# Reading the surface of FliW through a minibinder's edits

The minibinder in this series covered a broad, varied surface of the flagellar assembly factor FliW from Eubacteriales. That surface included an exposed strand edge, a short helix rich in aromatic residues, a leucine-rich patch beside the C-terminal helix, and a sheet face bordered by loops. The 68-residue binder reached across it with an N-terminal strand and two helices joined by a long loop.

Target sequence: MDQPVKILFKNGLPGFETLRYFSISRAFAETEFYYLQSNEETEICFLCINPFHYTKHYEFVVPQPIQEELGIQRLEDVAVFNIVTINGQLDQATVNLQAPLVINVPLRKGMQVVLNDPALNIKESLKSLLQGTVGK

Starting binder: SLRLRGGNVSSDEEVTRFQRIMGEVYSRAIDYFKENGIEVPPGEPISKDDFKLIIDTMKTFIKEVISE

Here is the predicted structure of the unmutated complex.
Amino acid sequence: MDQPVKILFKNGLPGFETLRYFSISRAFAETEFYYLQSNEETEICFLCINPFHYTKHYEFVVPQPIQEELGIQRLEDVAVFNIVTINGQLDQATVNLQAPLVINVPLRKGMQVVLNDPALNIKESLKSLLQGTVGK
Amino acid sequence: SLRLRGGNVSSDEEVTRFQRIMGEVYSRAIDYFKENGIEVPPGEPISKDDFKLIIDTMKTFIKEVISE
């Protein structure tokens, strides 16, 4: 298991705005599935994916104030993750494409960026994303 | 403003390969959970046990799919 990387989310996450210190680790080397765990309330964990390995249709703009707050200067320093919601059954799992987690990896700073793009689905089917059928 | 997109990370061929492999893996995991009556409580926070169960199941099927 990879060593967890500690990330500061200064503004927390949705519904957990007071939790700021998280650890993220890859589930294993062959996937882009991730485990995001609060260091403050260890029972609070999230399943995440890196969407850019599963679709080329996902894109968004990081607003300048957020780019500055995160200290982002180079694209290669940025990691993106999207939180997965399990809805009782694995085939009902969804991904919130409207609210990516944007991380400056060298500075260990992250922020959830809420997008205002009506084309992005808040509850995108994880199955559809992994099978290449998003938007069909 | 900084624009992020998948084309800066993965080629079209890499994305297609990931989708083919992981799409099959995920489909097998779904079938396994249904066949064994396994449910995962709804929510974004997920228990460590449920996370491990999902990932271990997918690891098993990844090994199978890649070896085929």

All structures and outcomes here were computed by a predictive model, and none has been confirmed by experiment. A script chose the edits. Each variant was built on the working design, meaning the best one so far, and compared with it.

## 1. S1N

S1N left predicted binding about the same. The serine at the binder's N-terminus had used its backbone to hydrogen bond with target Q64, whereas the asparagine rested against target V61. This looked like an even trade at the end of the chain, and the starting binder remained the working design.

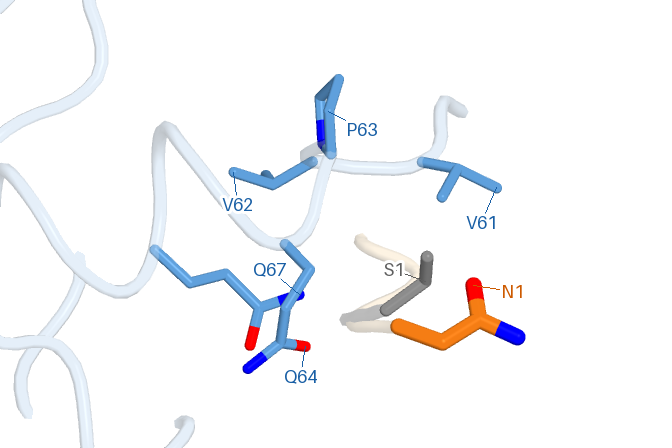
S1N near target V61 and Q64, with the old side chain in gray, the new one in orange and target residues in blue. Each close-up shows one of several predicted models, with close polar atoms joined by dashes; the discussion ignores those that don't recur across predictions.

## 2. I30K + I46L

I30K + I46L made no appreciable difference to modelled binding. In the binder's first helix, I30 had touched target L90, D91 and K127, but the lysine found no consistent partner. In the long loop, I46 had contacted target F46 and made a backbone hydrogen bond with target C45, while the leucine lay against target I86 and N87.

New contacts elsewhere, including a backbone hydrogen bond between binder G43 and target N87, may have offset the losses. Neither edit was kept.

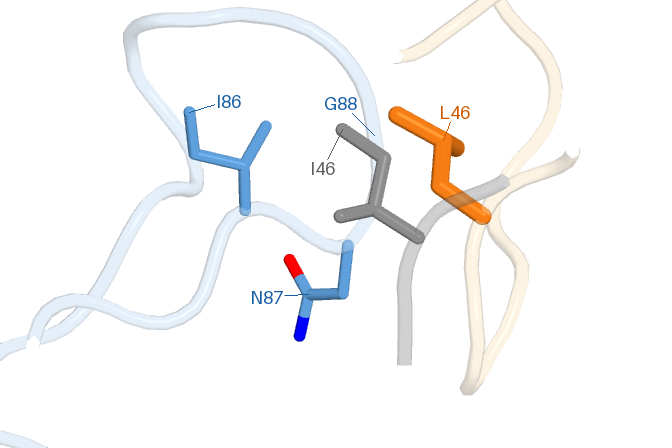
I46L beside target I86, N87 and G88, with the old binder laid onto the new pose.

## 3. R3Y

With R3Y, the design was about as likely to bind as before, by the model. Arginine in the binder's strand had formed a salt bridge with target E59 and leaned on target V61. Tyrosine reached both residues and hydrogen bonded to the glutamate, which suggests that a neutral side chain could stand in for the charge here. The working design kept R3.

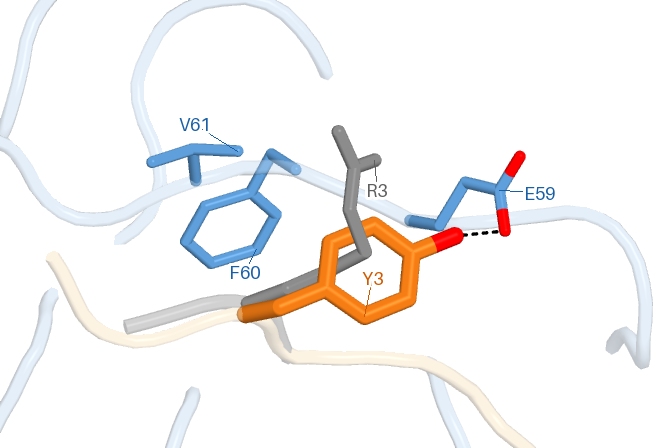
R3Y alongside target E59, F60 and V61.

## 4. R3W + G6L + Y26K + K48M

R3W + G6L + Y26K + K48M was predicted to impair binding severely and was discarded. The model could not place this binder with confidence, so its new contacts are unknown.

Beforehand, binder R3 had paired with target E59, while G6 and K48 only grazed FliW. Binder Y26 had nestled among target L90, L126, K127 and L130. A lysine in that largely hydrophobic patch, next to another positive charge, is a plausible source of trouble, but its effect cannot be separated from those of the other edits.

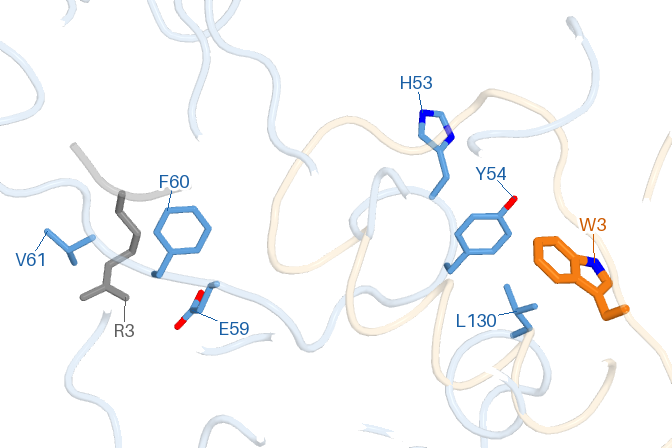
R3W near target E59, F60 and V61, with the variant laid onto the earlier design's pose.

## 5. Y26W

Y26W was predicted to improve binding. Like the tyrosine, the tryptophan hydrogen bonded to the backbone of target L90 and sat against target L90, L126, K127 and L130. Since the partners were unchanged, the likely explanation is fit: the larger indole ring can cover more leucine surface while still donating a hydrogen bond.

Contacts also shifted farther away, with binder F18 reaching target T31 and E32, and binder G43 losing its backbone bond to target I86. W26 joined the working design.

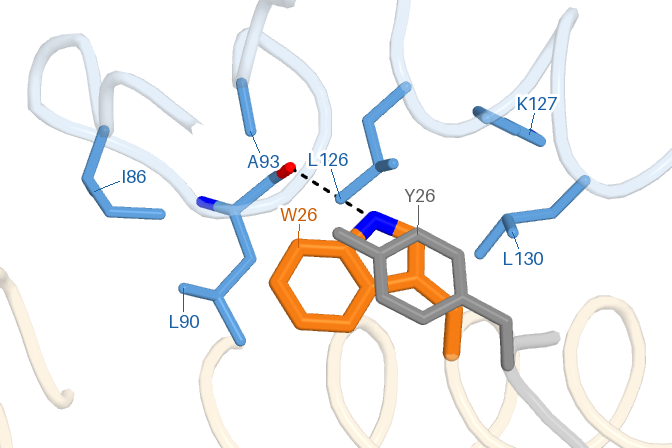
Y26W among target L90, L126, K127 and L130.

## 6. G6Q + F18K

Predicted binding was stronger with G6Q + F18K. Binder G6 had made a backbone hydrogen bond with target Y58, and the glutamine exchanged this for contact with target F52 and K56. In the first helix, F18 had lain against target T31, E32, H53 and Y54. The lysine stayed against target Y54 while forming a salt bridge with E32 and a hydrogen bond with H53.

Lysine may suit this mixed patch because it offers a hydrocarbon stem to the ring and a charged tip to the acid. Either edit could have supplied the gain, however, and both were carried forward.

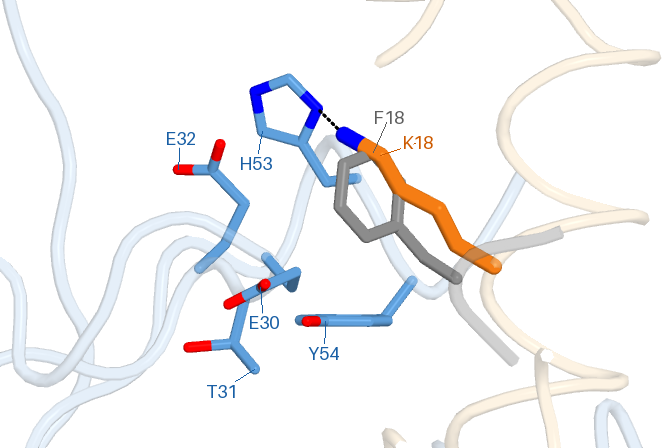
F18K with target E32, H53 and Y54.

## 7. L2K + R3G + R5K + F33V

L2K + R3G + R5K + F33V made the design far less likely to bind, by the model. Binder K2 still touched target Q67 and L75, but hydrogen bonded to the backbone of Q73 in place of leucine's pairing with target V62. Glycine at position 3 gave up the salt bridge to target E59 and most of the contact with V61, while binder K5 stayed against E59 as the arginine had. Binder V33 scarcely reached target L90, where phenylalanine had rested.

The lost side-chain bulk at positions 3 and 33 may have mattered, though no edit was isolated. The set was dropped.

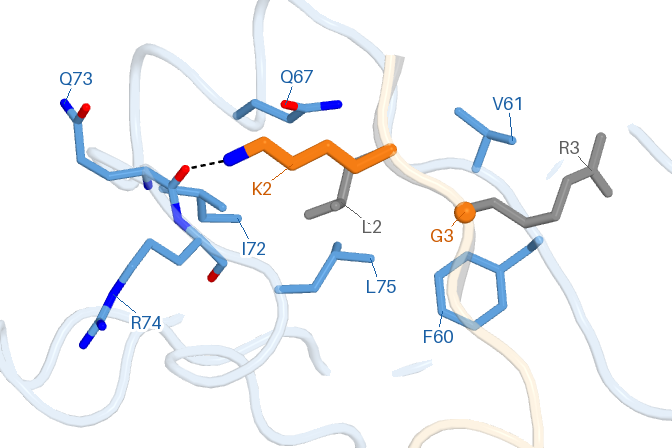
L2K + R3G near target V61, Q67, Q73 and L75.

## 8. F51M

F51M had essentially no effect on predicted binding. In the binder's second helix, phenylalanine had met target Y35 and L47 on the sheet face. The flexible methionine retained these and also reached target C45 and F46. Touching more residues brought no advantage, perhaps because both side chains covered the patch adequately. The edit was not adopted in this round.

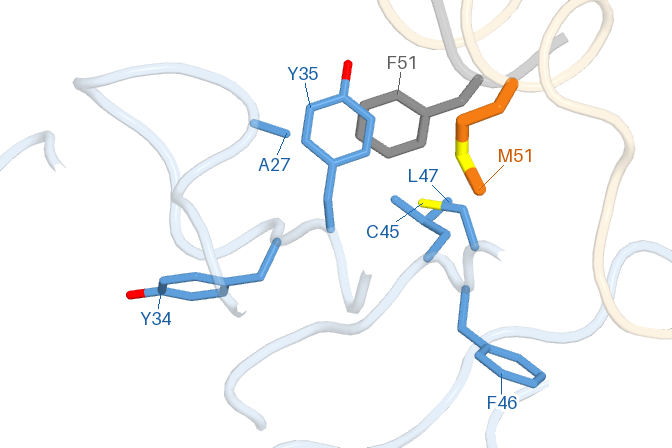
F51M against target Y35, C45, F46 and L47.

## 9. L2D + I62V

Modelled binding held steady with L2D + I62V. Aspartate at binder position 2 lost leucine's backbone pairing with target V62 and most of its contact with the target, and neighboring R3 lost its salt bridge to target E59. At position 62, valine preserved isoleucine's contact with target F28 and added E30.

The contacts do not readily explain why these losses cost so little, although the tip of the strand may simply be forgiving. The working design was unchanged.

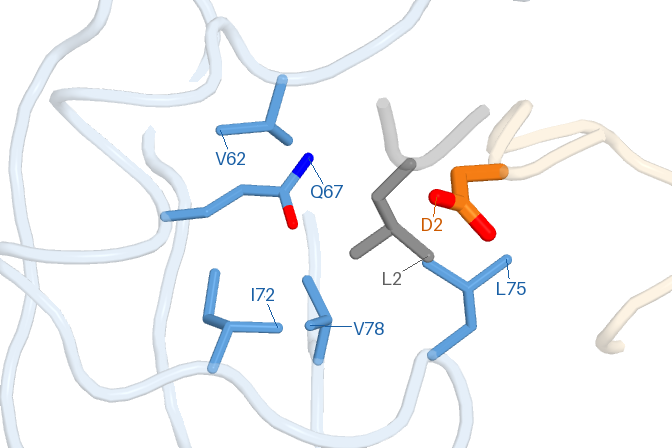
L2D near target V62, Q67 and L75.

## 10. V15G + S27A + E39R + K59M

Predicted binding was much weaker after V15G + S27A + E39R + K59M. Binder V15 had fitted against target H53, Y54, T55 and K56, whereas glycine held no lasting contact. The other sites changed less: binder positions 27 and 39 were marginal before and after, and M59 lay on target F28 as lysine had.

V15G is therefore the main suspect, though unproven, since glycine both removes a packing surface and tends to destabilize a helix. None of these edits was retained.

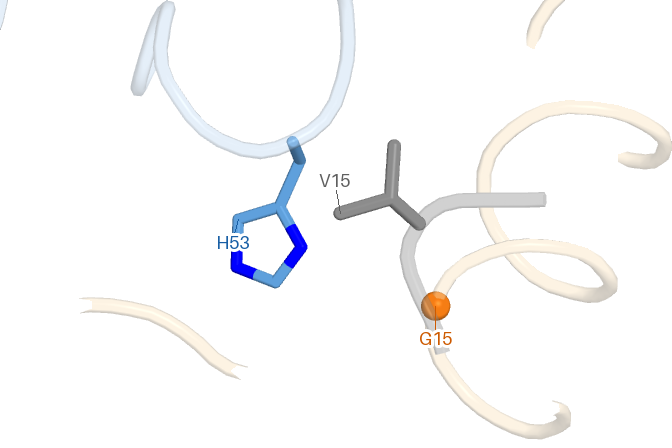
V15G beside target H53, with the old binder laid onto the new pose.

## 11. L4F + F51M

L4F + F51M was predicted to leave binding much as it was. Phenylalanine occupied the same pocket as binder L4, lined by target F52, F60, V62, L75 and V78, and kept the backbone bond with F60. Binder M51 again added target C45 and F46, while binder L2 lost its pairing with target V62. The pocket apparently accepted a larger hydrophobic group without rewarding it, and the pair was set aside.

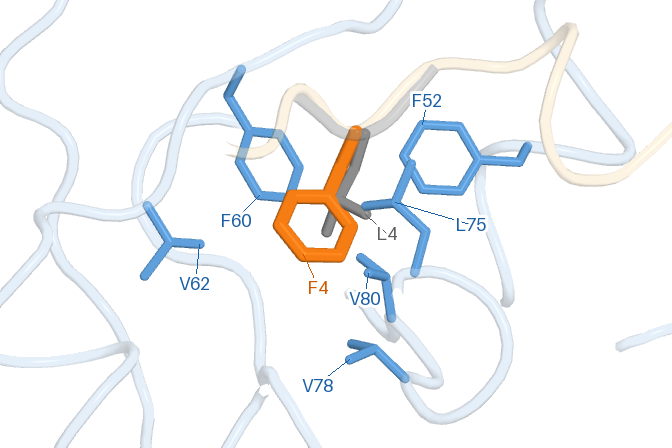
L4F among target F52, F60, V62, L75 and V78.

## 12. F33Y

F33Y was neither more nor less likely to bind, by the model. Both rings rested on target L90, and the added hydroxyl found no hydrogen bond partner on FliW. A salt bridge appeared between binder K48 and target E43 without evident benefit. Either aromatic residue seemed to serve, and F33 stayed.

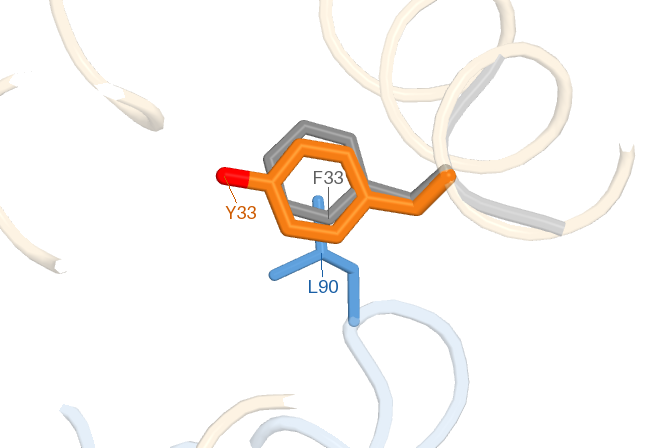
F33Y next to target L90.

## 13. V9I

V9I produced no real change in predicted binding. Valine and isoleucine both contacted target F52 and H53 from the loop before the binder's first helix. The extra carbon reached no new partner, which may explain the flat result. The working design retained valine.

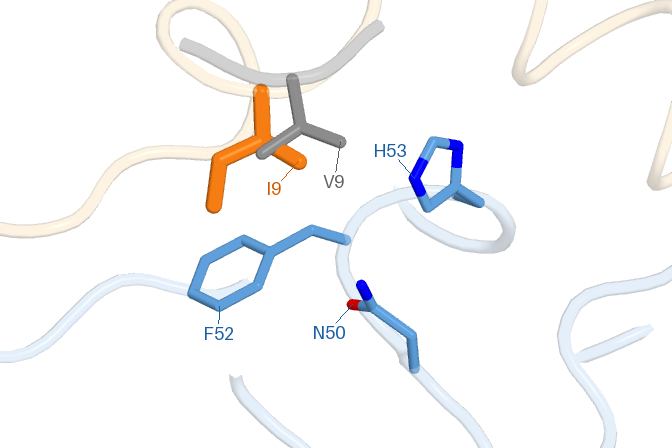
V9I near target N50, F52 and H53.

## 14. E44P

E44P made the design more likely to bind, by the model. Glutamate in the binder's long loop had lain across target F46, I83 and T85, with a hydrogen bond to T85. Proline covered the same residues without that bond.

Removing a charge from a mostly hydrophobic surface may have outweighed the lost bond, and proline may also have steadied the loop. P44 entered the working design.

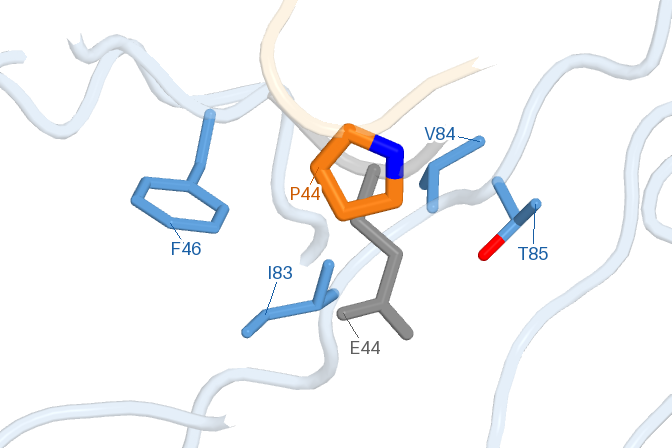
E44P against target F46, I83 and T85.

## 15. Q6Y + V15F + P44H + M58I

Q6Y + V15F + P44H + M58I weakened predicted binding sharply. Tyrosine at binder position 6 kept target K56 but lost F52 and T55. Histidine at 44 kept target F46 but lost I83 and T85, and isoleucine at 58 kept target F28 but lost F33.

Binder F15 added target F52 to valine's contacts, yet nearby D12 and T16 lost touch with target K56. The bulky ring might have nudged the helix away, but losses at the other sites could equally be responsible. The variant was rejected.

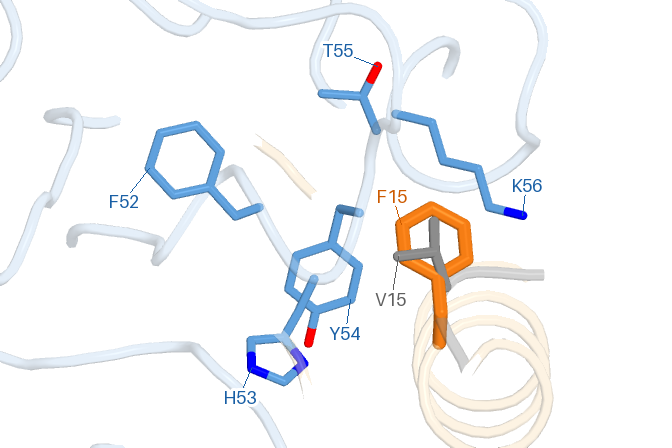
V15F beside target F52, H53, Y54, T55 and K56.

## 16. T16D + P44A + F51M + I62Y

T16D + P44A + F51M + I62Y was predicted to improve binding. Aspartate at binder position 16 turned threonine's hydrogen bond with target K56 into a salt bridge. Alanine at 44 retained only target F46 from proline's contacts, and methionine at 51 spread over target Y35, C45, F46 and L47. Tyrosine at 62 stayed on target F28 and exchanged E30 for T31.

F51M had been neutral alone in an earlier working design, so the new charge pair or the larger ring at 62 are plausible contributors, though neither was tested separately. All four edits were kept.

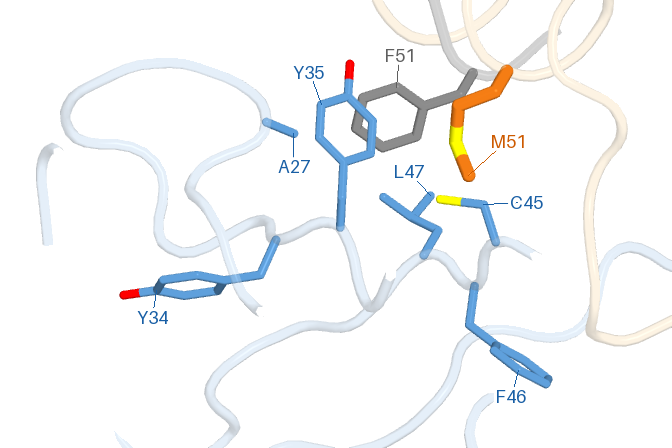
F51M with target A27, Y35, C45, F46 and L47.

## The best design

The best design was variant 16: SLRLRQGNVSSDEEVDRKQRIMGEVWSRAIDYFKENGIEVPPGAPISKDDMKLIIDTMKTFYKEVISE

It differed from the start by G6Q + T16D + F18K + Y26W + E44A + F51M + I62Y. Its predicted binding was far stronger, and its interface was modelled with confidence.

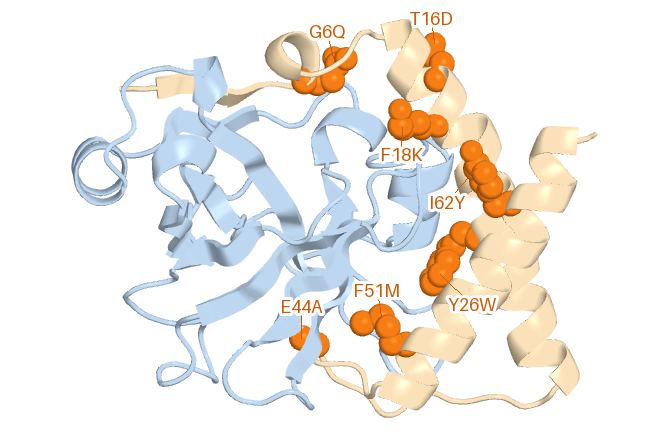
The whole final complex, with FliW in pale blue, the binder in pale orange and side chains that differ from the start as orange spheres.

## What FliW wants from a binder

Along the target's strand edge, the predictions favor backbone pairing with target F60 and a hydrophobic side chain at binder position 4, either leucine or phenylalanine. Arginine or tyrosine at position 3 can engage target E59, while positions 1 and 2 appear more tolerant.

In the first helix, they favor tryptophan at 26 against target L90, L126 and L130, a preference supported by a single edit. An aromatic ring at 33 and a compact valine at 15 also fit. Lysine at 18, aspartate at 16 and glutamine at nearby loop position 6 suit the surface around target H53 and K56, though each arrived together with other edits.

Over the sheet face, the model prefers a small, uncharged residue at binder position 44, such as proline or alanine, against target F46. The second helix supplies hydrophobic cover, with phenylalanine or methionine at 51, and with M58 and Y62 against target F28.

The large predicted losses all came from combined edits, so the warnings are tentative. The predictions favor avoiding lysine at binder position 26, glycine or a bulky ring at 15, and the removal of side-chain bulk at 3 and 33.